Designing a nanobody against a DUF2845 domain protein

The target is a DUF2845 domain-containing protein from Geopsychrobacteraceae; the sequence here may be one domain of it.

Target: MKTAFFYILTAVVLSLPATDSFALRCGSKLVAEGDYKYKVLLACGPPVSREVIGYIDREQRDERIRVMKIEEWIIKSNNVYYRLEFEGNVLVNVDWVDRQ

Starting nanobody: QVQLVESGGGSVQAGGSLRLSCAASGYTFAIGAFGWFRQAPGKEREGVAALKTGDGSTYYADSVKGRFTVSLDNAKNTVYLQMNSLKPEDTALYYCAALLDESYSYDPDIDDLYWGQGTQVTVSA

Predicted complex (target, then binder):
């Protein structure tokens, strides 16, 4: 029993690879990391909310400059809310929003 | 600030055609993509077609593929939606959208997504 419990726990962890390999389905369309913001907009419709949540800065020629905007979209699809994160124009993360 | 003005809506019988136009104006921003969206009464807004200005890539909803064609006139900064073989199910308020070029994704003071006011398309049986 004790050994079976450890194997079950290990199997559950191994059977849940990184969520980033998971495509989000909006209707008949799929969106995934690497997709452009406009493809996501067409496939999933307008976001419920949009927010700039951060920036990526880089030192360039003696100056610190802001090189990328990090933007969050909340998308409602099939009565489920998803959190999408864009670095510039590129979708880099899709996550479930646990409403509580 | 970008303004989008749609035109070309109207009433047609099923099987007919319409051509929608969307003219972009306002501040001189490079536009990276145009899109057409529609909203029928009692339904959520849905994507219809899009065109990426850089490489000319297009995307279509399955329900309009083969019937609708999106195109761009760069000289006029105007995107078109040619709608053929119209069905009553195509009845909706049609919106144009513009997403600015990705270079503006780095500017925290610029909103990169703009919407038109919409133009009505009505298709009678």
């Amino acid at each position: 029993m004790k050994t079976a419990f450890f194997y079950i726990l290990t199997a559950v962890v191994l059977s849940l690879p990184a969520t980033d390999s998971f495509a989000l389905r909006c209707g008949s369309k799929l969106v995934a990391e690497g997709d452009y913001k406009y493809k996501v907009l067409l496939a999933c419709g307008p976001p419920v909310s949009r927010e700039v949540i951060g920036y990526i800065d880089r030192e360039q020629r003696d100056e610190r400059i802001r090189v990328m905007k990090i933007e969050e979209w909340i998308i409602k699809s099939n009565n489920v809310y998803y959190r999408l994160e864009f670095e510039g124009n590129v979708l880099v993360n899709v996550d479930w929003v646990d409403r509580q | 600030q970008v303004q989008l003005v749609e035109s070309g809506g109207g009433s047609v019988q099923a099987g007919g055609s319409l051509r929608l136009s969307c003219a972009a104006s306002g501040y001189t921003f490079a536009i990276g993509a145009f899109g057409w969206f529609r909203q029928a009464p009692g339904k959520e807004r849905e994507g219809v077609a899009a065109l990426k200005t850089g490489d000319g890539s297009t995307y279509y909803a399955d329900s309009v593929k083969g019937r609708f064609t999106v195109s761009l006139d760069n000289a006029k900064n105007t995107v078109y939606l040619q709608m053929n073989s119209l069905k009553p199910e195509d009845t909706a308020l049609y919106y144009c959208a513009a997403l600015l070029d990705e270079s503006y994704s780095y500017d925290p003071d610029i909103d990169d997504l703009y919407w038109g006011q919409g133009t009505q398309v009505t298709v009678s049986a």

The site on the target includes a helical patch of Lys37, Tyr38, Leu41 and Leu42, strands bearing Arg50, Tyr55, Val67, Met68, Lys69 and Glu71, and loops bearing Pro46, Gly88 and Asn89. Residues are numbered sequentially along each chain, without an antibody numbering scheme.

All structures here are computed models, and the binding outcomes are predictions drawn from them, not measurements. Each mutant carries edits to the binder and is compared with the parent sequence, the best design up to that point.

1. Would the binder bind better or worse after A50K, Y106K and I110W? Far worse, by prediction. In the parent sequence, Ala50 in CDR2 grazes target Leu42. In CDR3, Tyr106 rests on target Val67 and Met68, and the backbone of Ile110 hydrogen-bonds to target Lys69. The mutant cannot be docked reliably. Two new lysines may be unwelcome at hydrophobic contacts, but no single edit can be blamed.

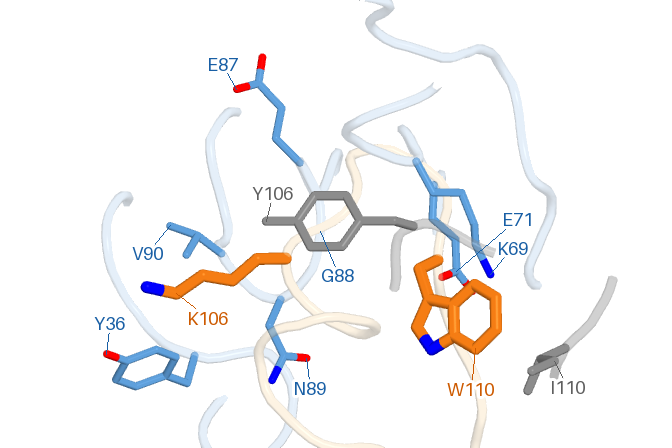
I110W and Y106K are laid onto the earlier pose near target Lys69, Glu71 and Asn89, with old side chains gray, new ones orange and target residues blue. Dashes in these pictures mark polar contacts in a single prediction; the description keeps to bonds found in a majority of the models.

2. Following Y106R and D112I, how does the binder compare with the parent sequence? It is predicted to bind worse. Binder Asp112, in CDR3, forms salt bridges with target Lys37 and Arg50, though it also lies near the like-charged Glu71. Isoleucine cannot make those bridges, and arginine replaces the ring lying on target Val67 and Met68. Either change could matter, and no dependable pose emerges to tell them apart.

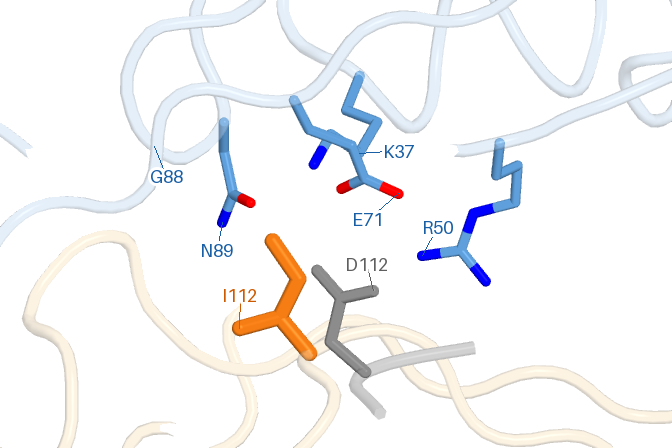
D112I is shown with target Lys37, Arg50 and Glu71.

3. Does the L113M mutant weaken or strengthen the association with the target? Neither, in the model. Binder Leu113, in CDR3, sits against target Leu41 and Arg50. Methionine keeps both contacts and also reaches target Trp73. Another hydrophobic side chain of similar size apparently serves equally well, and the edit is not kept.

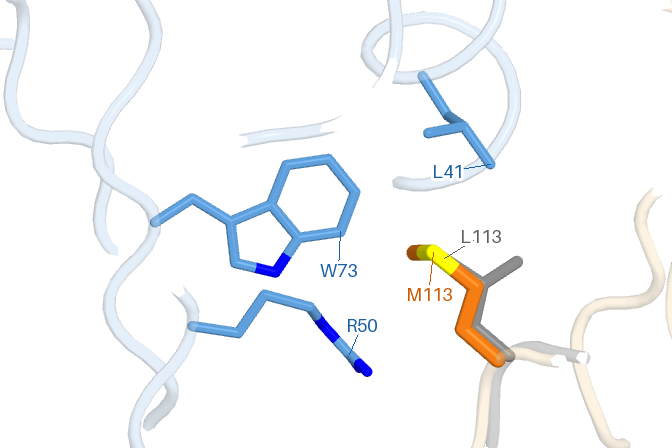
L113M is shown with target Leu41, Arg50 and Trp73.

4. Is the mutant with G35P, P108R and L113V a gain or a loss for binding? Seemingly a loss, as computed. Binder Gly35, in CDR1, has no consistent target contact, while Pro108 in CDR3 leans on target Tyr55 and Leu113 on Leu41 and Arg50. The mutant's placement is uncertain. Proline could strain the nanobody's own fold, or valine could be too short, but neither idea is tested alone.

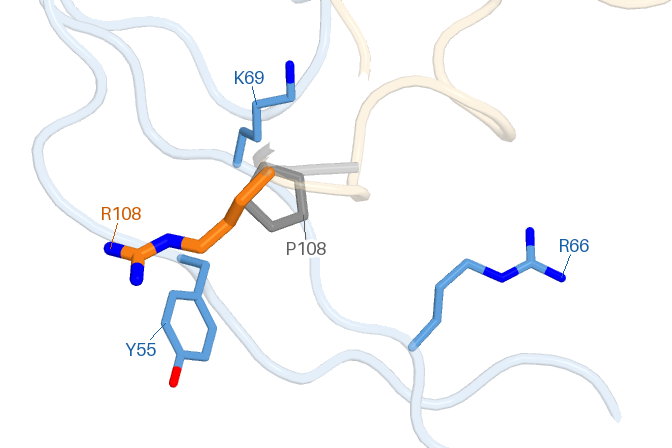
P108R is shown with target Tyr55, Arg66 and Lys69.

5. Would binding be better or worse after A30S, A33L and E102D? Better, the model predicts. In CDR1, Ala33 touches only target Tyr38, whereas leucine reaches Leu42 as well. Residue 30 has no lasting contact before or after, and Asp102 in CDR3 meets target Asn89 as glutamate did. The pose shifts, and binder Lys52 gains a hydrogen bond to target Tyr38. Fuller cover of the helix plausibly helps, though the credit belongs to the set. This mutant becomes the parent sequence.

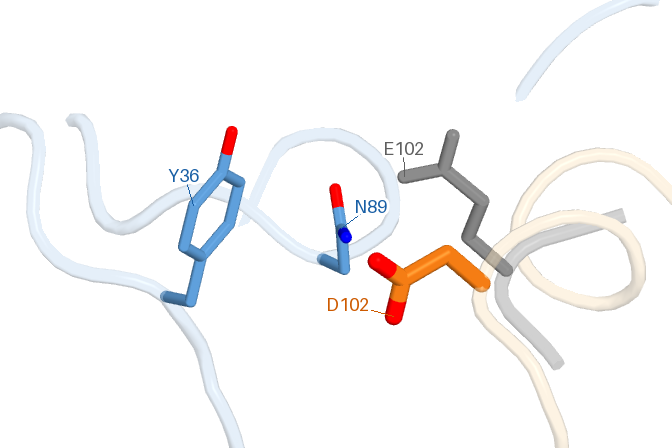
E102D is shown with target Tyr36 and Asn89.

6. Following L33I, how does binding compare with that of the parent sequence? It is expected to be comparable. Isoleucine stays on target Tyr38 but loses Leu42, and the hydrogen bond from binder Lys52 to Tyr38 disappears. Neither lost contact seems essential while a hydrophobic side chain still covers the target's ring. Leu33 stays.

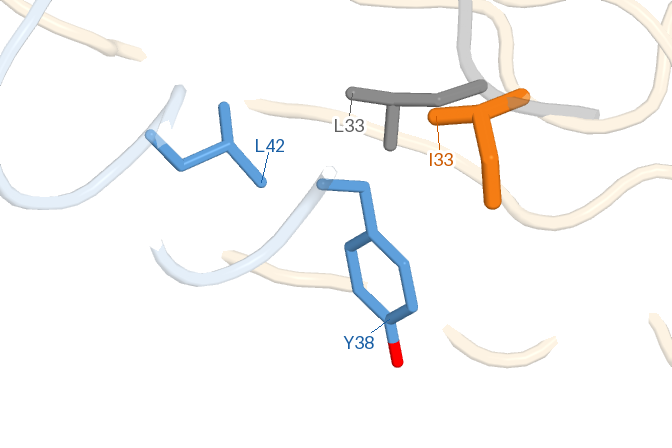
L33I is shown with target Tyr38 and Leu42.

7. Do Y106V, P108W and D112Y together weaken or strengthen the association? They are predicted to weaken it greatly. These CDR3 edits shrink the side chain on target Val67, enlarge the one on Tyr55, and remove the charge that pairs with Lys37 and Arg50. No trustworthy pose results. The missing charge is a reasonable suspect, but only one of three.

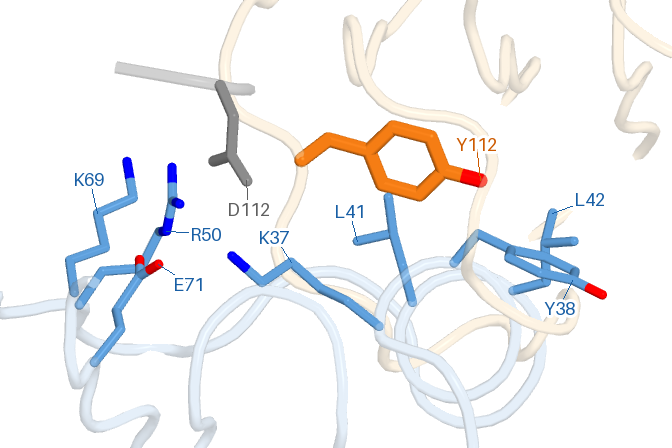
D112Y is laid onto the earlier pose near target Lys37, Arg50, Lys69 and Glu71.

8. Is the mutant with L33V, Y59N and S105R a gain or a loss? Seemingly a wash, by prediction. Binder Val33 keeps target Tyr38 but not Leu42. In CDR2, Asn59 keeps the tyrosine's contact with target Leu42 but loses Lys29. In CDR3, Arg105 adds target Asn89 to serine's contact with Gly88. Binder Lys52 again loses its hydrogen bond to Tyr38. The edits may be mild or may offset one another, and none is kept.

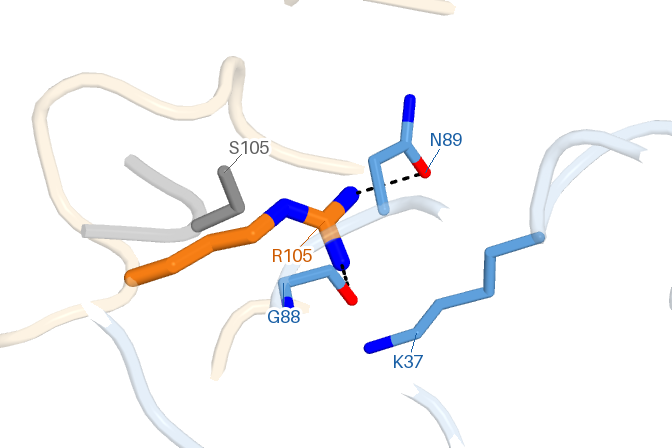
S105R is shown with target Lys37, Gly88 and Asn89.

9. Would the binder bind better or worse after Y59F, D102N and D112Y? Much worse, according to the model, which finds no convincing pose. The edits take a hydroxyl from the ring on target Lys29 and Leu42, neutralize the residue beside target Asn89, and remove the salt bridges to Lys37 and Arg50. The first two preserve shape, so suspicion falls on D112Y, although it is not isolated here.

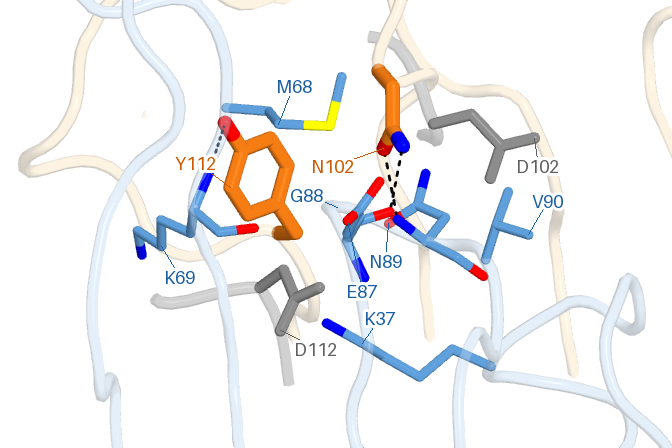
D112Y and D102N are shown with target Lys37, Lys69 and Asn89.

10. Following Y59H, D102A and P108K, how does the binder compare? It is predicted to bind comparably. Binder His59 holds target Leu42 but not Lys29, Ala102 gives up the contact with Asn89, and Lys108 lies on Tyr55 as proline did. These positions seem to have some latitude, and the charge at 102 looks dispensable in this combination. The parent sequence is unchanged.

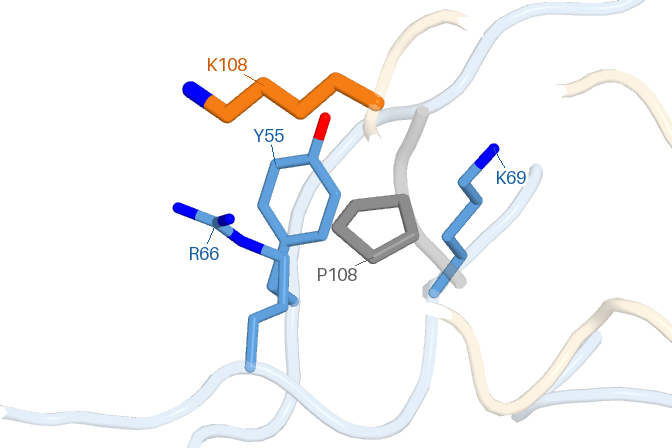
P108K is shown with target Tyr55, Arg66 and Lys69.

11. Does D112T weaken or strengthen the association? It weakens it, in the prediction. Where aspartate bridges target Lys37 and Arg50, threonine only brushes them and Lys69. Other contacts go too: binder Leu33 with target Leu42, Leu99 with Lys37, and Asp102 with Asn89. This lone edit suggests that the acid anchors the wider interface, and that its bridges outweigh any repulsion from target Glu71.

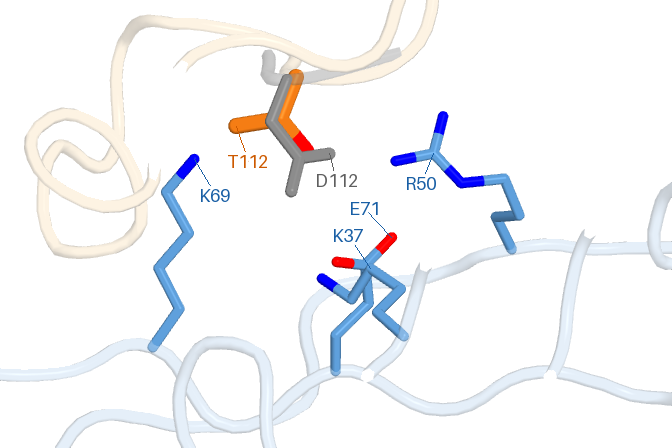
D112T is shown with target Lys37, Arg50, Lys69 and Glu71.

12. Is the mutant with L33F and S105Y a gain or a loss? Seemingly a gain, as modelled. Binder Phe33 lies on target Tyr38, without leucine's contact with Leu42. Tyr105 trades serine's contact with target Gly88 for a light touch on Val67 and Lys69. Framework Trp115 gains target Leu41, while Lys52 loses its hydrogen bond to Tyr38. Ring against ring packing at 33 may help, but the contacts do not clearly explain the gain. Both edits enter the parent sequence.

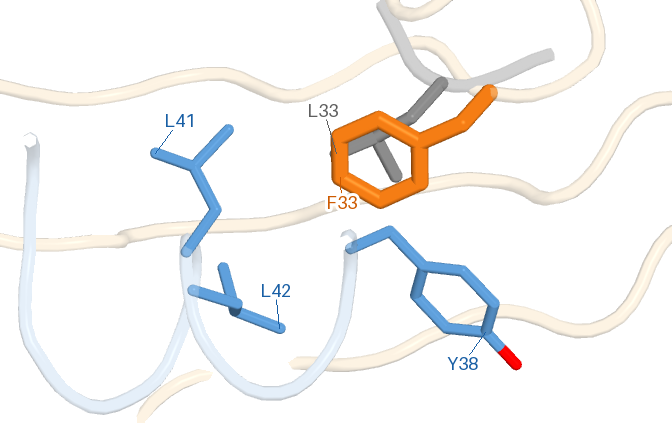
L33F is shown with target Tyr38, Leu41 and Leu42.

13. Would binding be better or worse after K52L? Better, by prediction. Binder Lys52, in CDR2, now simply rests against target Tyr38. Leucine does the same, and binder Tyr106 regains contact with target Met68. A likely reason for the gain is that leucine covers the ring without bringing along a charge that is costly to shield from water. The edit is carried forward.

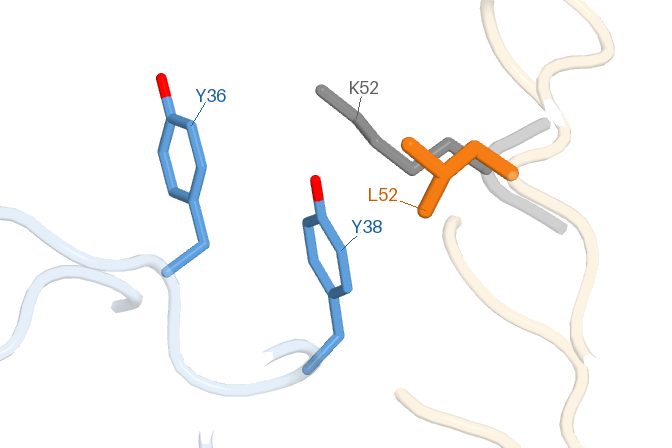
K52L is shown with target Tyr36 and Tyr38.

14. Following F33T, how does the binder compare with the parent sequence? It is predicted to bind far worse. In the current parent, Phe33 spans target Tyr38 and Leu42; threonine reaches only Tyr38. Binder Asp112 gains a salt bridge to target Lys69, but Ile110 loses its backbone bond to that residue. Since isoleucine gave up Leu42 without harm, threonine's smaller, more polar surface is the likelier problem.

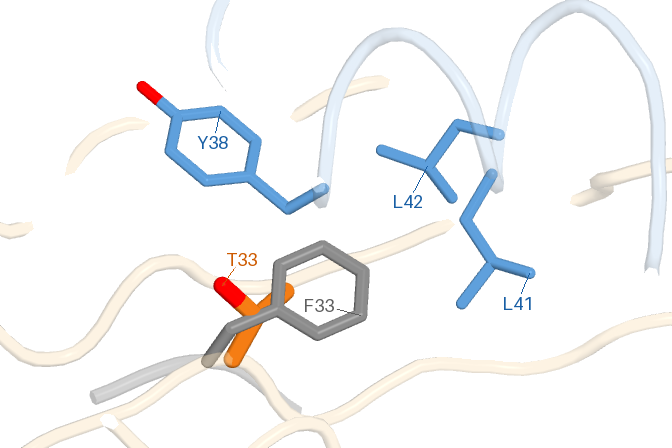
F33T is shown with target Tyr38, Leu41 and Leu42.

15. Does F33H weaken or strengthen the association? It weakens it sharply, in the model. Histidine keeps target Tyr38 and loses Leu42, and binder Tyr106 leaves target Val67. New hydrogen bonds from the backbone of binder Gly35 and Ala97 to target Tyr38, and of Gly47 to Leu42, do not compensate. A ring alone appears insufficient at 33, where hydrophobic character seems to count.

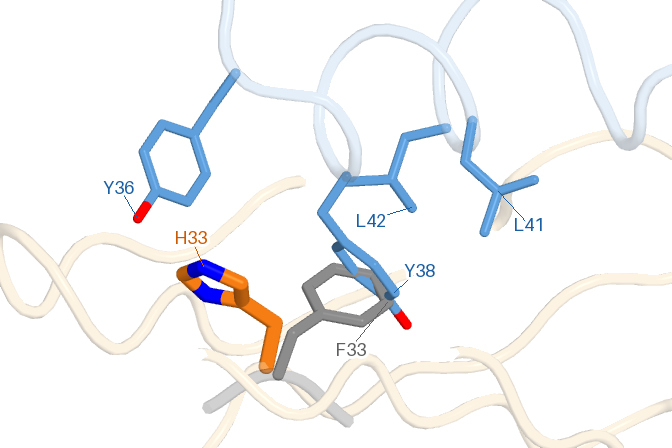
F33H is shown with target Tyr38, Leu41 and Leu42.

16. Is the mutant with F33P and Y105W a gain or a loss? Seemingly a loss, by computation. Binder Pro33 touches target Tyr38 alone. Tyr105, which in this parent sits on target Gly88 and Asn89, becomes a tryptophan that just grazes Val67. The pose moves: binder Gly35, Phe37 and Ala97 engage target Tyr38, while Tyr106 loses Met68 and Ile110 its bond to Lys69. Either edit could be unseating CDR3.

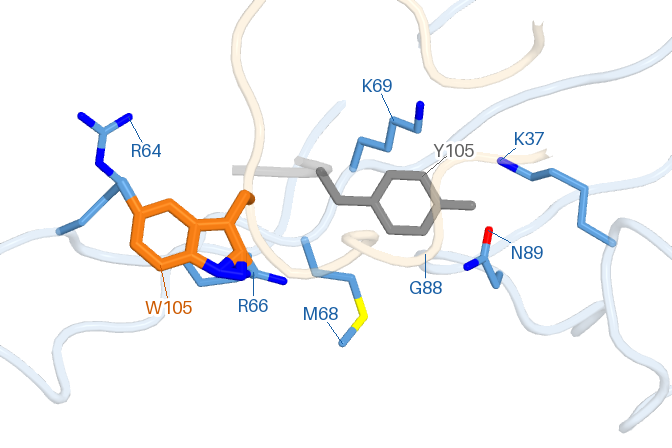
Y105W is shown with target Met68, Lys69, Gly88 and Asn89.

17. Would binding be better or worse after D102E? Neither; it is expected to be similar. Binder Asp102 hydrogen-bonds to target Asn89, whereas the longer glutamate hardly meets it. That bond seems to contribute little, in keeping with the earlier tolerance of alanine. Asp102 stays.

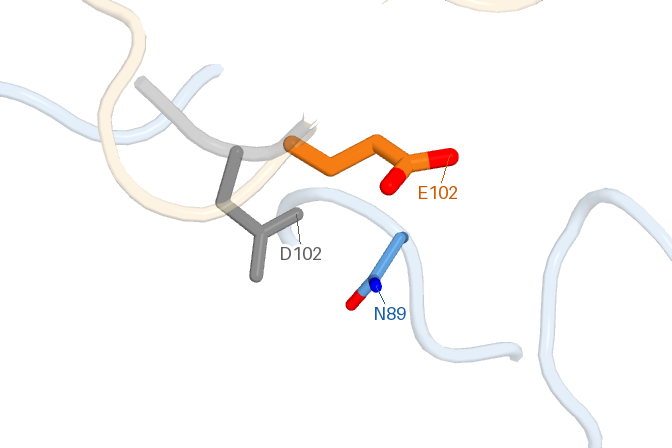
D102E is shown with target Asn89.

18. Following L52G, Y59V and L113T, how does the binder compare? It is predicted to bind far worse and has no reliable pose. In the parent sequence, Leu52 covers target Tyr38, Tyr59 hydrogen-bonds to Tyr38 and presses on both it and Leu42, and Leu113 meets Leu41 and Arg50. All three side chains shrink, probably stripping cover from the target's helix, though their shares cannot be separated.

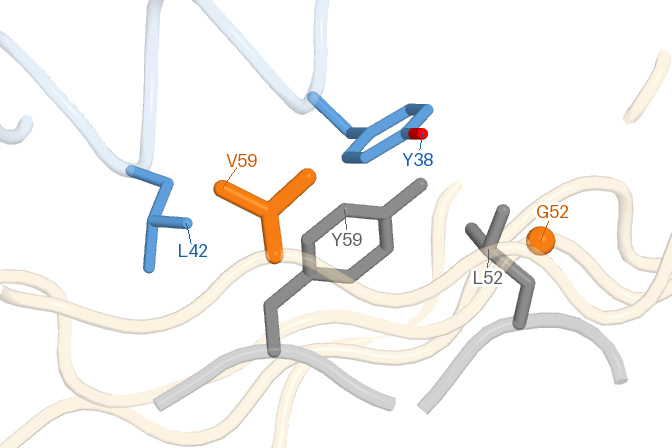
Y59V and L52G are shown with target Tyr38 and Leu42.

19. Does D112Y alone weaken or strengthen the association? It is predicted to weaken it greatly. Tyrosine lies against target Lys69 and forfeits both salt bridges, to Lys37 and Arg50. Binder Tyr106 gains target Tyr55 and Lys69 but leaves Met68. The added packing does not appear to replace the charge, and this edit may suffice to explain the earlier mutants that contained it.

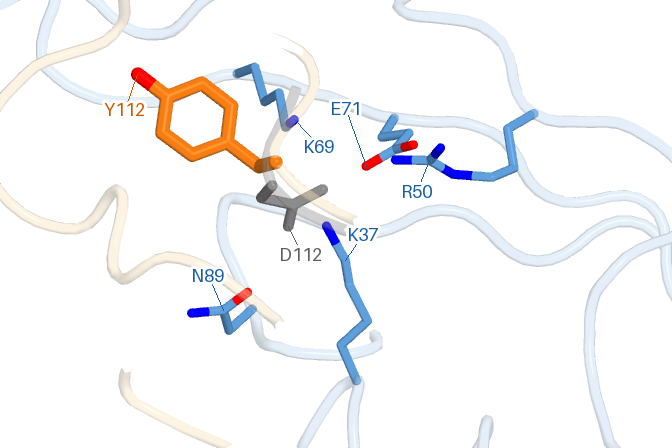
D112Y is shown with target Lys37, Arg50, Lys69 and Glu71.

The best design overall is mutant 13, which differs from the start by A30S, A33F, K52L, E102D and S105Y. It is predicted to bind far better than the starting nanobody, with moderate confidence in the modelled interface.

Final nanobody: QVQLVESGGGSVQAGGSLRLSCAASGYTFSIGFFGWFRQAPGKEREGVAALLTGDGSTYYADSVKGRFTVSLDNAKNTVYLQMNSLKPEDTALYYCAALLDDSYYYDPDIDDLYWGQGTQVTVSA

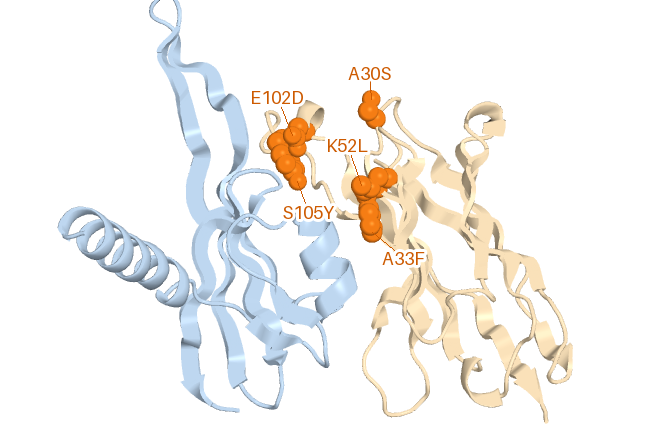
The whole final complex is shown with the target pale blue, the binder pale orange and the side chains that differ from the start as orange spheres.

The predictions favor hydrophobic cover for the target's Tyr38, Leu41 and Leu42. Phenylalanine at binder position 33 and leucine at 52 have the clearest support, and leucine or methionine suits 113. Binder Phe37, Leu99 and Trp115 also line this patch, though they are never varied. The predictions equally favor aspartate at 112, paired with target Lys37 and Arg50, beside the untested Asp111, which also bridges to Arg50.

Binder Tyr106, on target Val67 and Met68, is prudent to keep: every mutant replacing it fares worse, although always with other edits. Position 102 looks permissive, and 59, 105 and 108 accept some substitutions in combination. The changes to avoid are a neutral residue at 112, a polar one such as threonine or histidine at 33, and shrinking several side chains around the target's helix at once.